# Nanobody variants against a HypC/HybG/HupF chaperone

The target is a HypC/HybG/HupF family hydrogenase formation chaperone from Desulfovibrionaceae.

Target sequence: MCLAIPVRVTECLPDSKAKVRVGEGETYMEVSTLLLPENVHVGDYLIVHAGFALRVLEPREAEESLKLFRQIAEQDGLSVNF

Starting nanobody, numbered sequentially along the chain: EVQLVESGGGLVQPGGSLRLSCAASGFTFSSSAMSWVRQAPGKGLEWIGLIRDDGDTKFNPSLKSLVTISRDNSKNTLYLQMNSLRAEDTATYYCAKLDWLYDGGYLFPSFLQWGQGTTVTVSS

In silico complex, binder last:
């Protein structure tokens, strides 16, 4: 079982890359989709590590993960930007 | 390489107490933040709390009065003490390593390493 802040695909790019948004925050980054078994689509949620997408999440799974990490950040006094 | 093994689950009567353990290996436990998370049957994940390497703890406010988190760095073991248990505390309890991932110039929390869970059933 693996939980991380999900990213959402905002643009599919050439060469197995995608532009993604971290959670619902204002942070965007470019990730490689090379390790995924299927093509990604705009709106897909992904788990990313070290610049590589590792797994596509179902929307419910992504929402659950975001909720959990927001609870942690709020209790730890961290700014939520996701 | 990283392994987390929860134990101590089982059947307990309402009002009872139970201590869960999480044996850690494959990483430097004494410098890692650790967390407990649970999942009741048919429900989503619920964060219980965390403990930092310096022993500082934070808890889900709805559970704070029921739980205590501690660690023994000499044994690489994380503990969850639960008191005044009720039927709604029936769940699978997971130990998780809290990692901070540096991606795109930002730090993000994650639980990339989890245990298999230990099941607690609270029933009369």
């Amino acid at each position: 079982m693996c939980l991380a802040i999900p990213v959402r695909v905002t643009e599919c790019l050439p060469d197995s890359k995608a532009k993604v948004r971290v959670g619902e925050g204002e942070t965007y980054m470019e990730v490689s989709t090379l390790l995924l078994p299927e093509n990604v689509h705009v709106g897909d949620y992904l788990i990313v590590h070290a610049g590589f997408a590792l797994r596509v999440l179902e929307p419910r799974e992504a929402e659950e993960s975001l909720k959990l990490f927001r609870q942690i950040a709020e209790q730890d006094g961290l700014s939520v930007n996701f | 390489e990283v392994q987390l093994v929860e134990s101590g689950g089982g059947l307990v009567q309402p009002g009872g107490s139970l201590r869960l353990s999480c044996a850690a290996s494959g990483f430097t436990f004494s410098s890692s933040a650790m967390s407990w998370v649970r999942q009741a049957p048919g429900k989503g994940l619920e964060w219980i709390g965390l403990i930092r390497d310096d022993g500082d703890t934070k808890f889900n406010p709805s559970l704070k009065s029921l739980v205590t988190i501690s660690r023994d760095n000499s044994k690489n073991t994380l503990y969850l003490q639960m008191n005044s248990l009720r039927a709604e505390d029936t769940a699978t309890y997971y130990c998780a390593k809290l990692d901070w991932l540096y991606d795109g110039g930002y730090l993000f929390p994650s639980f990339l390493q989890w245990g298999q869970g230990t099941t607690v059933t609270v029933s009369s």

Every structure and outcome here is a computed prediction, and none has been confirmed by experiment.

## The CDR2 and CDR3 loops

The first variant carries R52K in the binder's CDR2. The starting design, our baseline, cannot be placed reliably on the target, so R52 has no assignable partners. With R52K, the binder is predicted to hold the target about as firmly. Lysine keeps the positive charge, the placement stays uncertain, and the mutation is set aside.

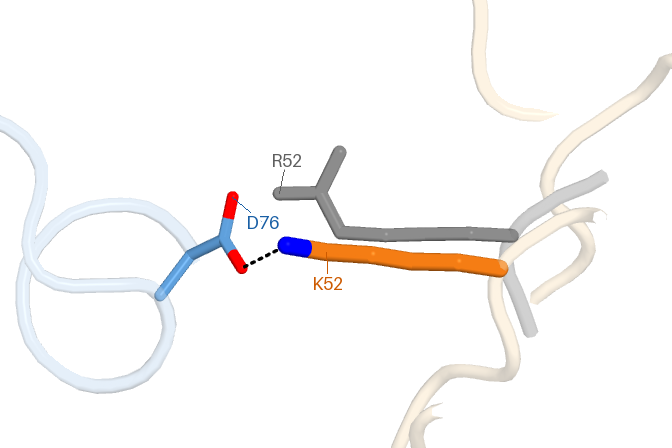
Binder mutation R52K near target D76, with the old side chain gray, the new one orange and target residues blue. The close-ups each come from a single predicted structure, whose polar contacts are dashed; a bond that most other predictions lack is treated as absent in the text.

Next comes F108Y in CDR3, where the phenylalanine's contacts are likewise unknown. What F108Y does to predicted binding is leave it much as it is. An added hydroxyl alone does not settle the complex, and the baseline stands.

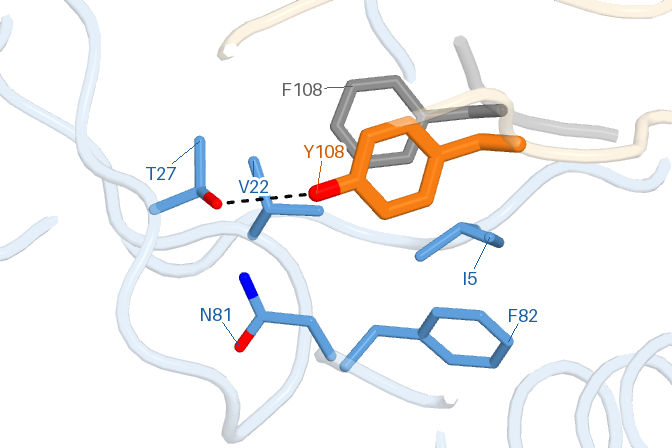
Binder mutation F108Y with target I5, V22, T27, N81 and F82.

F59Y in CDR2 comes with S110K in CDR3, neither old residue having defined partners. Here's the takeaway for this pair: predicted binding deteriorates. Without a dependable structure I can't tell whether the hydroxyl or the long, charged lysine is responsible, and both are dropped.

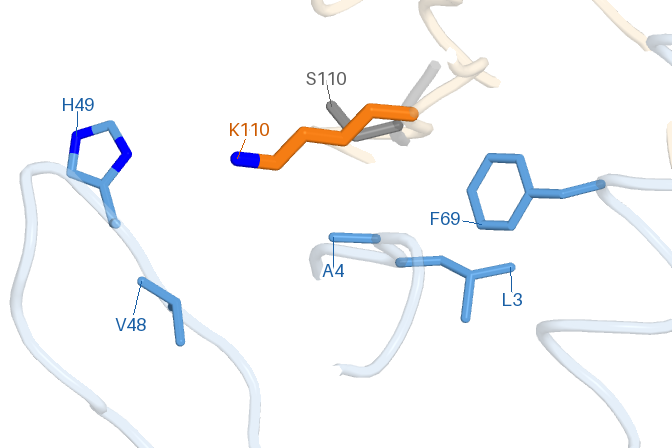
Binder mutation S110K with target L3, A4, V48, H49 and F69.

K58H and L112T replace a CDR2 lysine and a CDR3 leucine, again with no known contacts. With these mutations, the binder is expected to hold the target less firmly. It gives up charge at one site and hydrophobic surface at the other, but the unresolved complex cannot say which matters. Neither is kept.

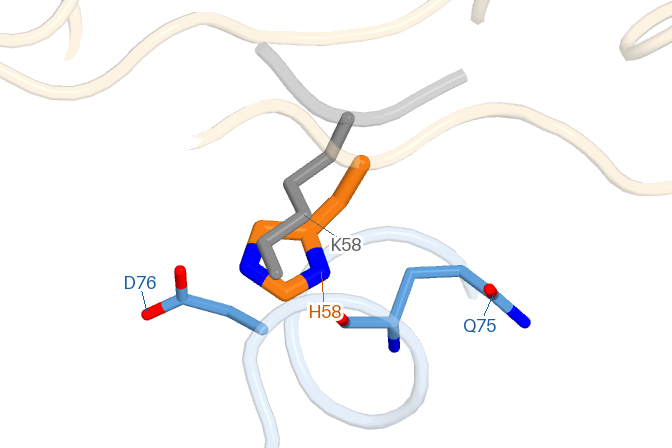
Binder mutation K58H with target Q75 and D76.

P109I replaces a CDR3 proline whose neighbours on the target are undetermined. What P109I does to computed binding is weaken it. The placement remains unreliable, though proline restricts the backbone and losing it may loosen the loop. P109 stays.

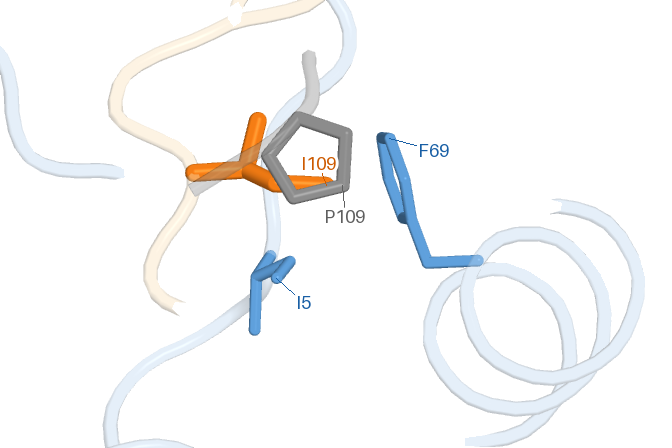
Binder mutation P109I with target I5 and F69.

R52N and G104S remove a charge from CDR2 and a flexible glycine from CDR3, both without assignable contacts. The takeaway here is that predicted binding holds roughly steady. There is still no trustworthy arrangement to interpret, and the starting design remains the baseline.

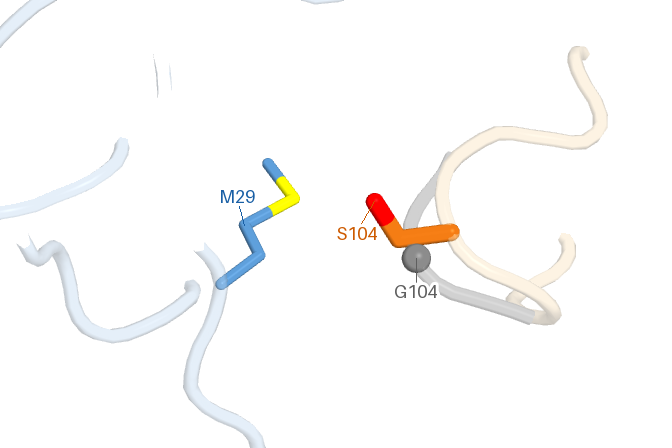
Binder mutation G104S with target M29.

D103I is now combined with F108Y, at two CDR3 positions with no established partners. With both, the binder is predicted to hold the target far more firmly, and the pair enters the baseline. The complex becomes well defined, with binder I103 against target M29. Binder Y108 nestles among target I5, V22 and F82 and hydrogen bonds to target T27 and N81, including the latter's backbone. Since F108Y alone made little difference, D103I appears necessary for this gain, perhaps because it replaces a charge beside a hydrophobic patch. Whether it would suffice alone is untested.

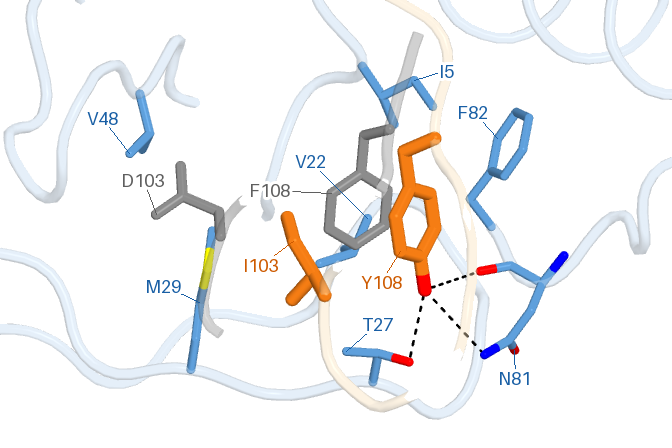
Binder mutations D103I and F108Y with target I5, V22, T27, M29, N81 and F82.

## Around the target's N-terminal strand and helix

F111S shrinks a CDR3 residue that contacts target L3 on the strand and L68, F69 and I72 on the helix, while pairing its backbone with that of L3. What F111S does to modelled binding is strengthen it, so serine is carried forward. S111 touches target A4, and its neighbours adjust. Binder S110 trades contact with A4 for a backbone hydrogen bond to target I5, binder P109 shifts from I5 to target A73 and F82, and binder I103 leaves target M29. My reading is that the ring, for all its contacts, keeps the loop from seating comfortably.

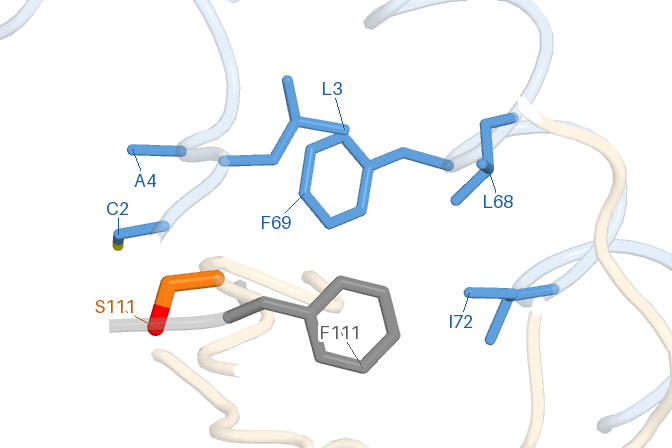
Binder mutation F111S with target C2, L3, A4, L68, F69 and I72.

The next variant combines F59Y, at a residue that only grazes target Q75, with S111F, at the serine beside target A4. Here's the takeaway for the two: computed binding deteriorates, and neither is kept. Y59 still just brushes Q75, while F111 recovers its former contacts. Binder S110 loses its backbone bond to target I5, and binder P109 and L50 leave target A73 and D76, respectively. This fits the earlier preference for serine, although F59Y may contribute.

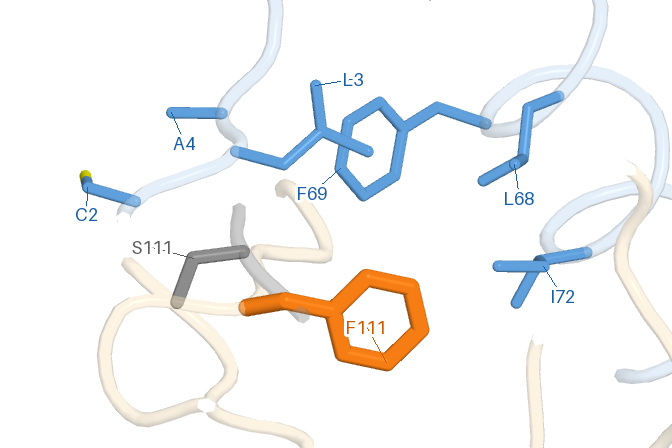
Binder mutation S111F with target C2, L3, A4, L68, F69 and I72.

P109N and S111L alter the proline lying against target F69, I72, A73 and F82 and the serine touching target A4. With this pair, the binder is predicted to hold the target far less firmly, and the baseline stands. The complex can no longer be placed with confidence. A polar, more flexible asparagine seems a poor substitute for proline on that hydrophobic surface, but the leucine's share cannot be separated out.

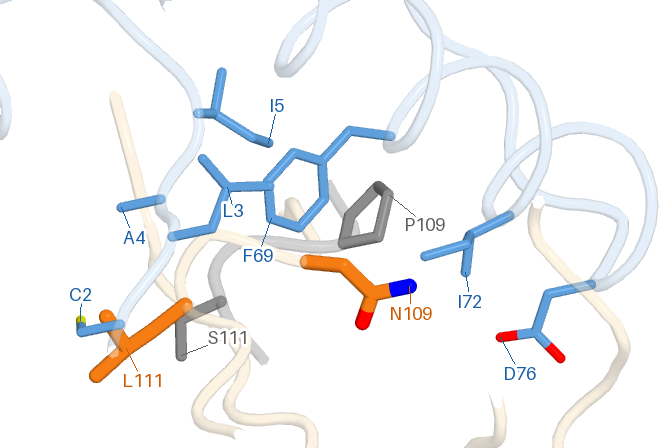
Binder mutations P109N and S111L with target L3, A4, I5, F69 and I72.

L112M changes a CDR3 leucine that rests on target F69 and pairs its backbone with target L3. What L112M does to predicted binding is weaken it sharply, so leucine stays. Methionine keeps the backbone bond but contacts target L68 instead of F69. Binder P109 loses target I72, while binder I103 gains target V22. Both side chains are hydrophobic, so leucine's branched shape is probably what suits this spot.

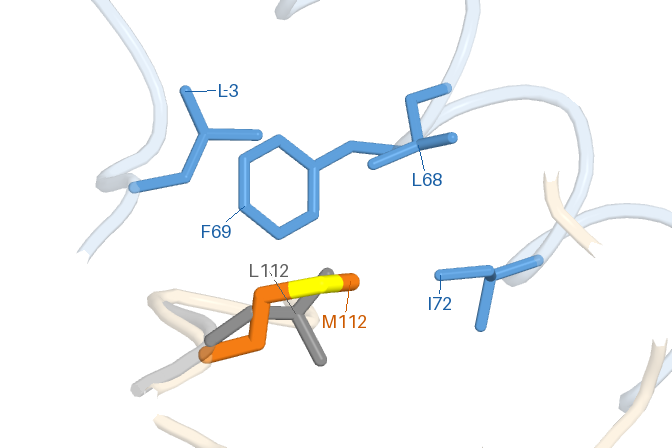
Binder mutation L112M with target L3, L68, F69 and I72.

## Across the target's helix, tail and strand edge

F59T removes the CDR2 ring that skims target Q75. The takeaway for F59T is that modelled binding deteriorates, and phenylalanine is retained. Threonine is just as marginal against Q75, so direct contact does not explain the loss. The effect may be indirect, since the binder's framework W47 leaves target Q71 and its L112 picks up target L68.

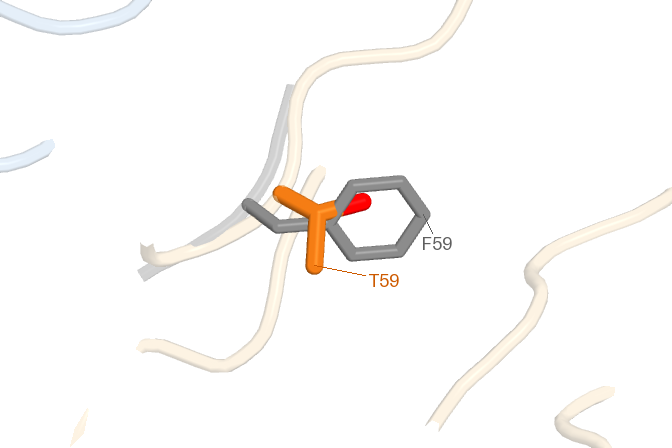
Binder mutation F59T, with no target residue close enough to be drawn.

I103D and Y106Q change two CDR3 residues, the isoleucine touching target T27 and the tyrosine lying along target S79 and N81 in the tail. With these, the binder is expected to hold the target much less firmly, and both are discarded. D103 still meets T27, and Q106 hydrogen bonds to the backbone of S79. However, binder Y108 loses its bond to the backbone of target N81, and binder W47 and L50 leave target L68 and D76, respectively. The result fits a dislike of charge at 103, though losing the ring at 106 could also matter.

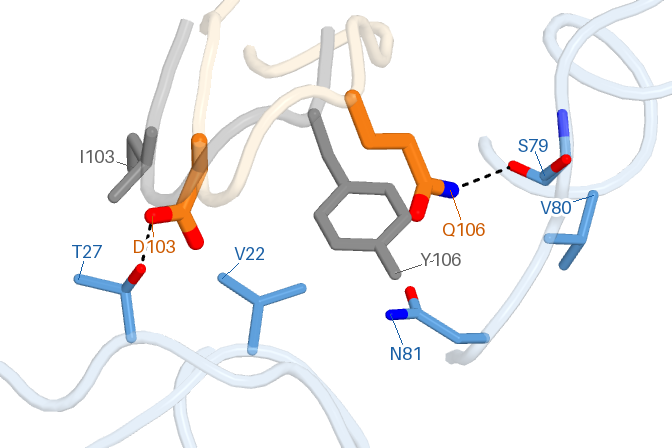
Binder mutations I103D and Y106Q with target V22, T27, S79, V80 and N81.

L107Y and S111Y put tyrosines at CDR3 positions that contact target L78 and A4, respectively. What they do to computed binding is weaken it greatly, leaving the baseline unchanged. Y107 keeps L78, and Y111 spreads over target C2, L3 and A4. Binder Y108 now bonds to the side chain of target N81 instead of its backbone. An aromatic ring at 111 is again suspect, but extra bulk at 107 may share the blame.

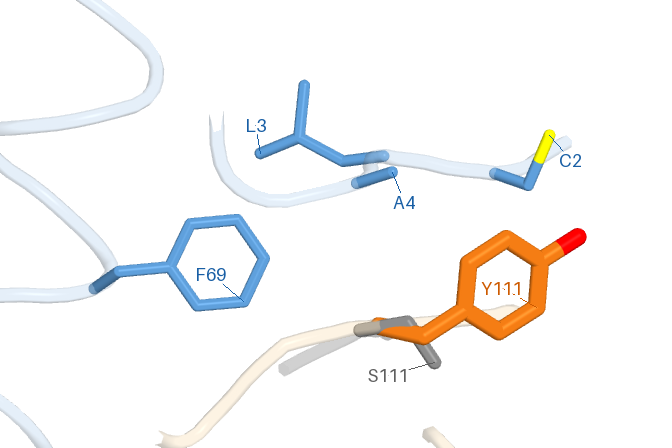
Binder mutation S111Y with target C2, L3, A4 and F69.

L50R replaces a CDR2 leucine that sits against target D76. Here's the takeaway for L50R: predicted binding deteriorates, so it is dropped. Arginine does form a salt bridge with D76, and binder W100 gains target I72, but binder K58 and Y106 lose target Q75 and S79, respectively. Binder R52 already pairs with D76 in the baseline, so another arginine may add too little to pay for its bulk and desolvation.

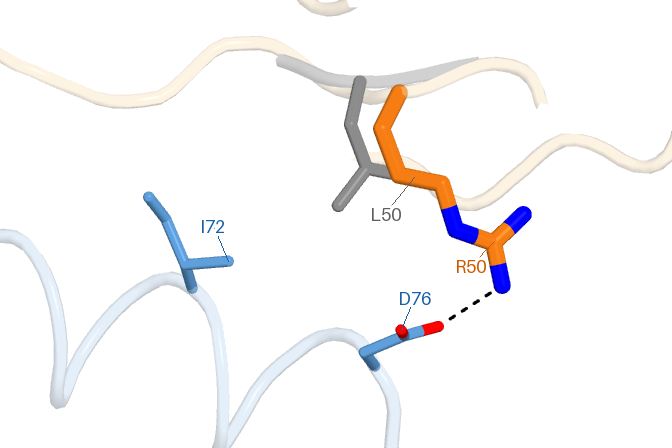
Binder mutation L50R with target I72 and D76.

S111M puts a long, flexible side chain in place of the serine next to target A4. With S111M, the binder is predicted to hold the target about as firmly, and serine remains in the baseline. Methionine reaches target F69 and pairs its backbone with target L3, which binder L45 now touches too. Binder P109 moves from target A73 to I5, and binder S110 loses its backbone bond to I5. That bond therefore seems replaceable, and a pliable chain may fit here where a rigid ring is costly.

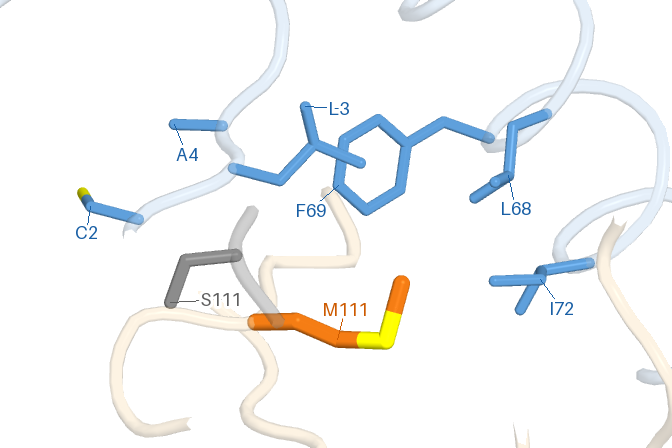
Binder mutation S111M with target C2, L3, A4, L68, F69 and I72.

R52Y and L112D replace the arginine that forms a salt bridge with target D76 and the leucine that engages target L3 and F69. What the pair does to modelled binding is weaken it severely, and neither is kept. No reliable arrangement remains. Tyrosine cannot make the salt bridge, and aspartate would bring charge to a hydrophobic site, so either could account for the loss.

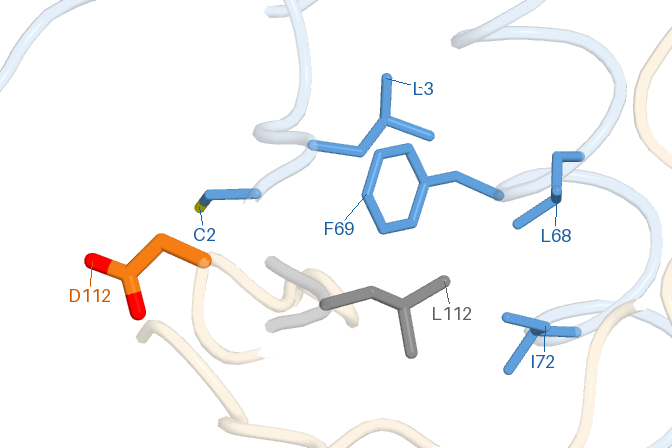
Binder mutation L112D, laid onto the earlier design's pose, with target C2, L3, L68, F69 and I72.

W100H puts a smaller, more polar ring at a CDR3 position that leans on target L78. The takeaway for W100H is that predicted binding improves, and histidine joins the baseline. It makes only glancing contact with target D76 and L78. Binder I103 gains target V22, while binder W47, Y106 and P109 lose target L68, N81 and F82, respectively. These contacts don't readily explain the gain, though a smaller ring may ease crowding.

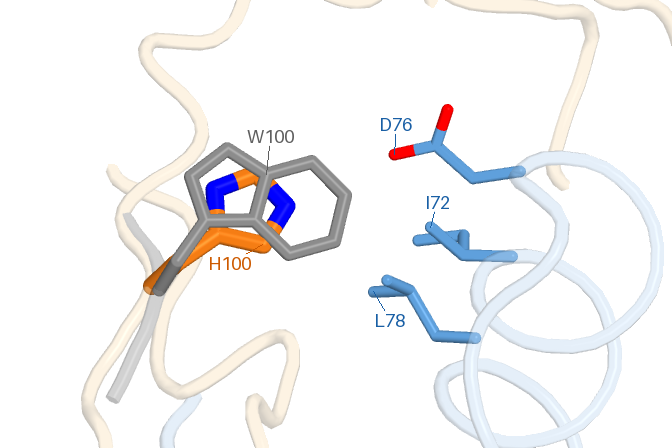
Binder mutation W100H with target I72, D76 and L78.

## The whole interface

The best design overall carries W100H, D103I, F108Y and F111S, and is predicted to bind far better than the start.

Its sequence: EVQLVESGGGLVQPGGSLRLSCAASGFTFSSSAMSWVRQAPGKGLEWIGLIRDDGDTKFNPSLKSLVTISRDNSKNTLYLQMNSLRAEDTATYYCAKLDHLYIGGYLYPSSLQWGQGTTVTVSS

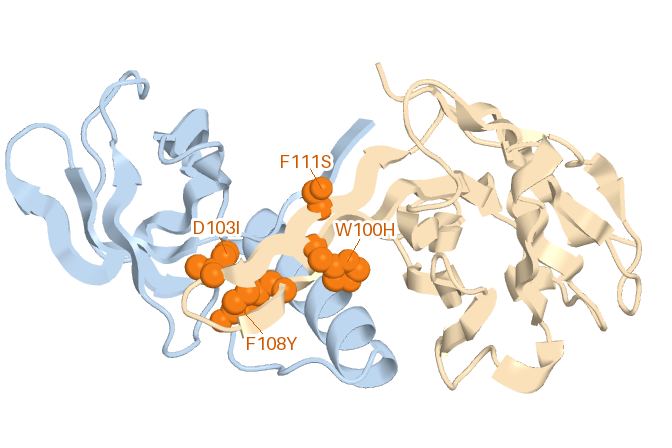
The whole final complex, with the target pale blue, the binder pale orange and the side chains that differ from the start as orange spheres.

The predictions favor a CDR3 that runs along the target's N-terminal strand, with binder S110, L112 and framework W114 making backbone hydrogen bonds to target I5, L3 and M1, respectively. Facing the helix, they favor proline at binder 109 against target F69, I72 and A73, and leucine at binder 112 against F69. Between them, position 111 does well with a small serine and tolerates methionine.

They also favor a hydrophobic isoleucine at binder 103, against target V22, T27 and M29, together with tyrosine at 108. That ring lies among target I5, V22 and F82, and the residue hydrogen bonds to target T27 and the N81 backbone. Binder Y106 and L107 cover target S79 and L78 in the tail, and histidine is preferred to tryptophan at binder 100. Along the helix, binder W47, K58 and P61 gather around target Q75, while binder L50 rests against target D76 and R52 supplies the opposite charge.

On the binder, the predictions argue against phenylalanine at 111, methionine at 112, isoleucine at 109, threonine at 59 and arginine at 50. Aspartate at 103 or 112, asparagine at 109 and tyrosine at 111 also look best avoided, though that evidence comes from paired mutations.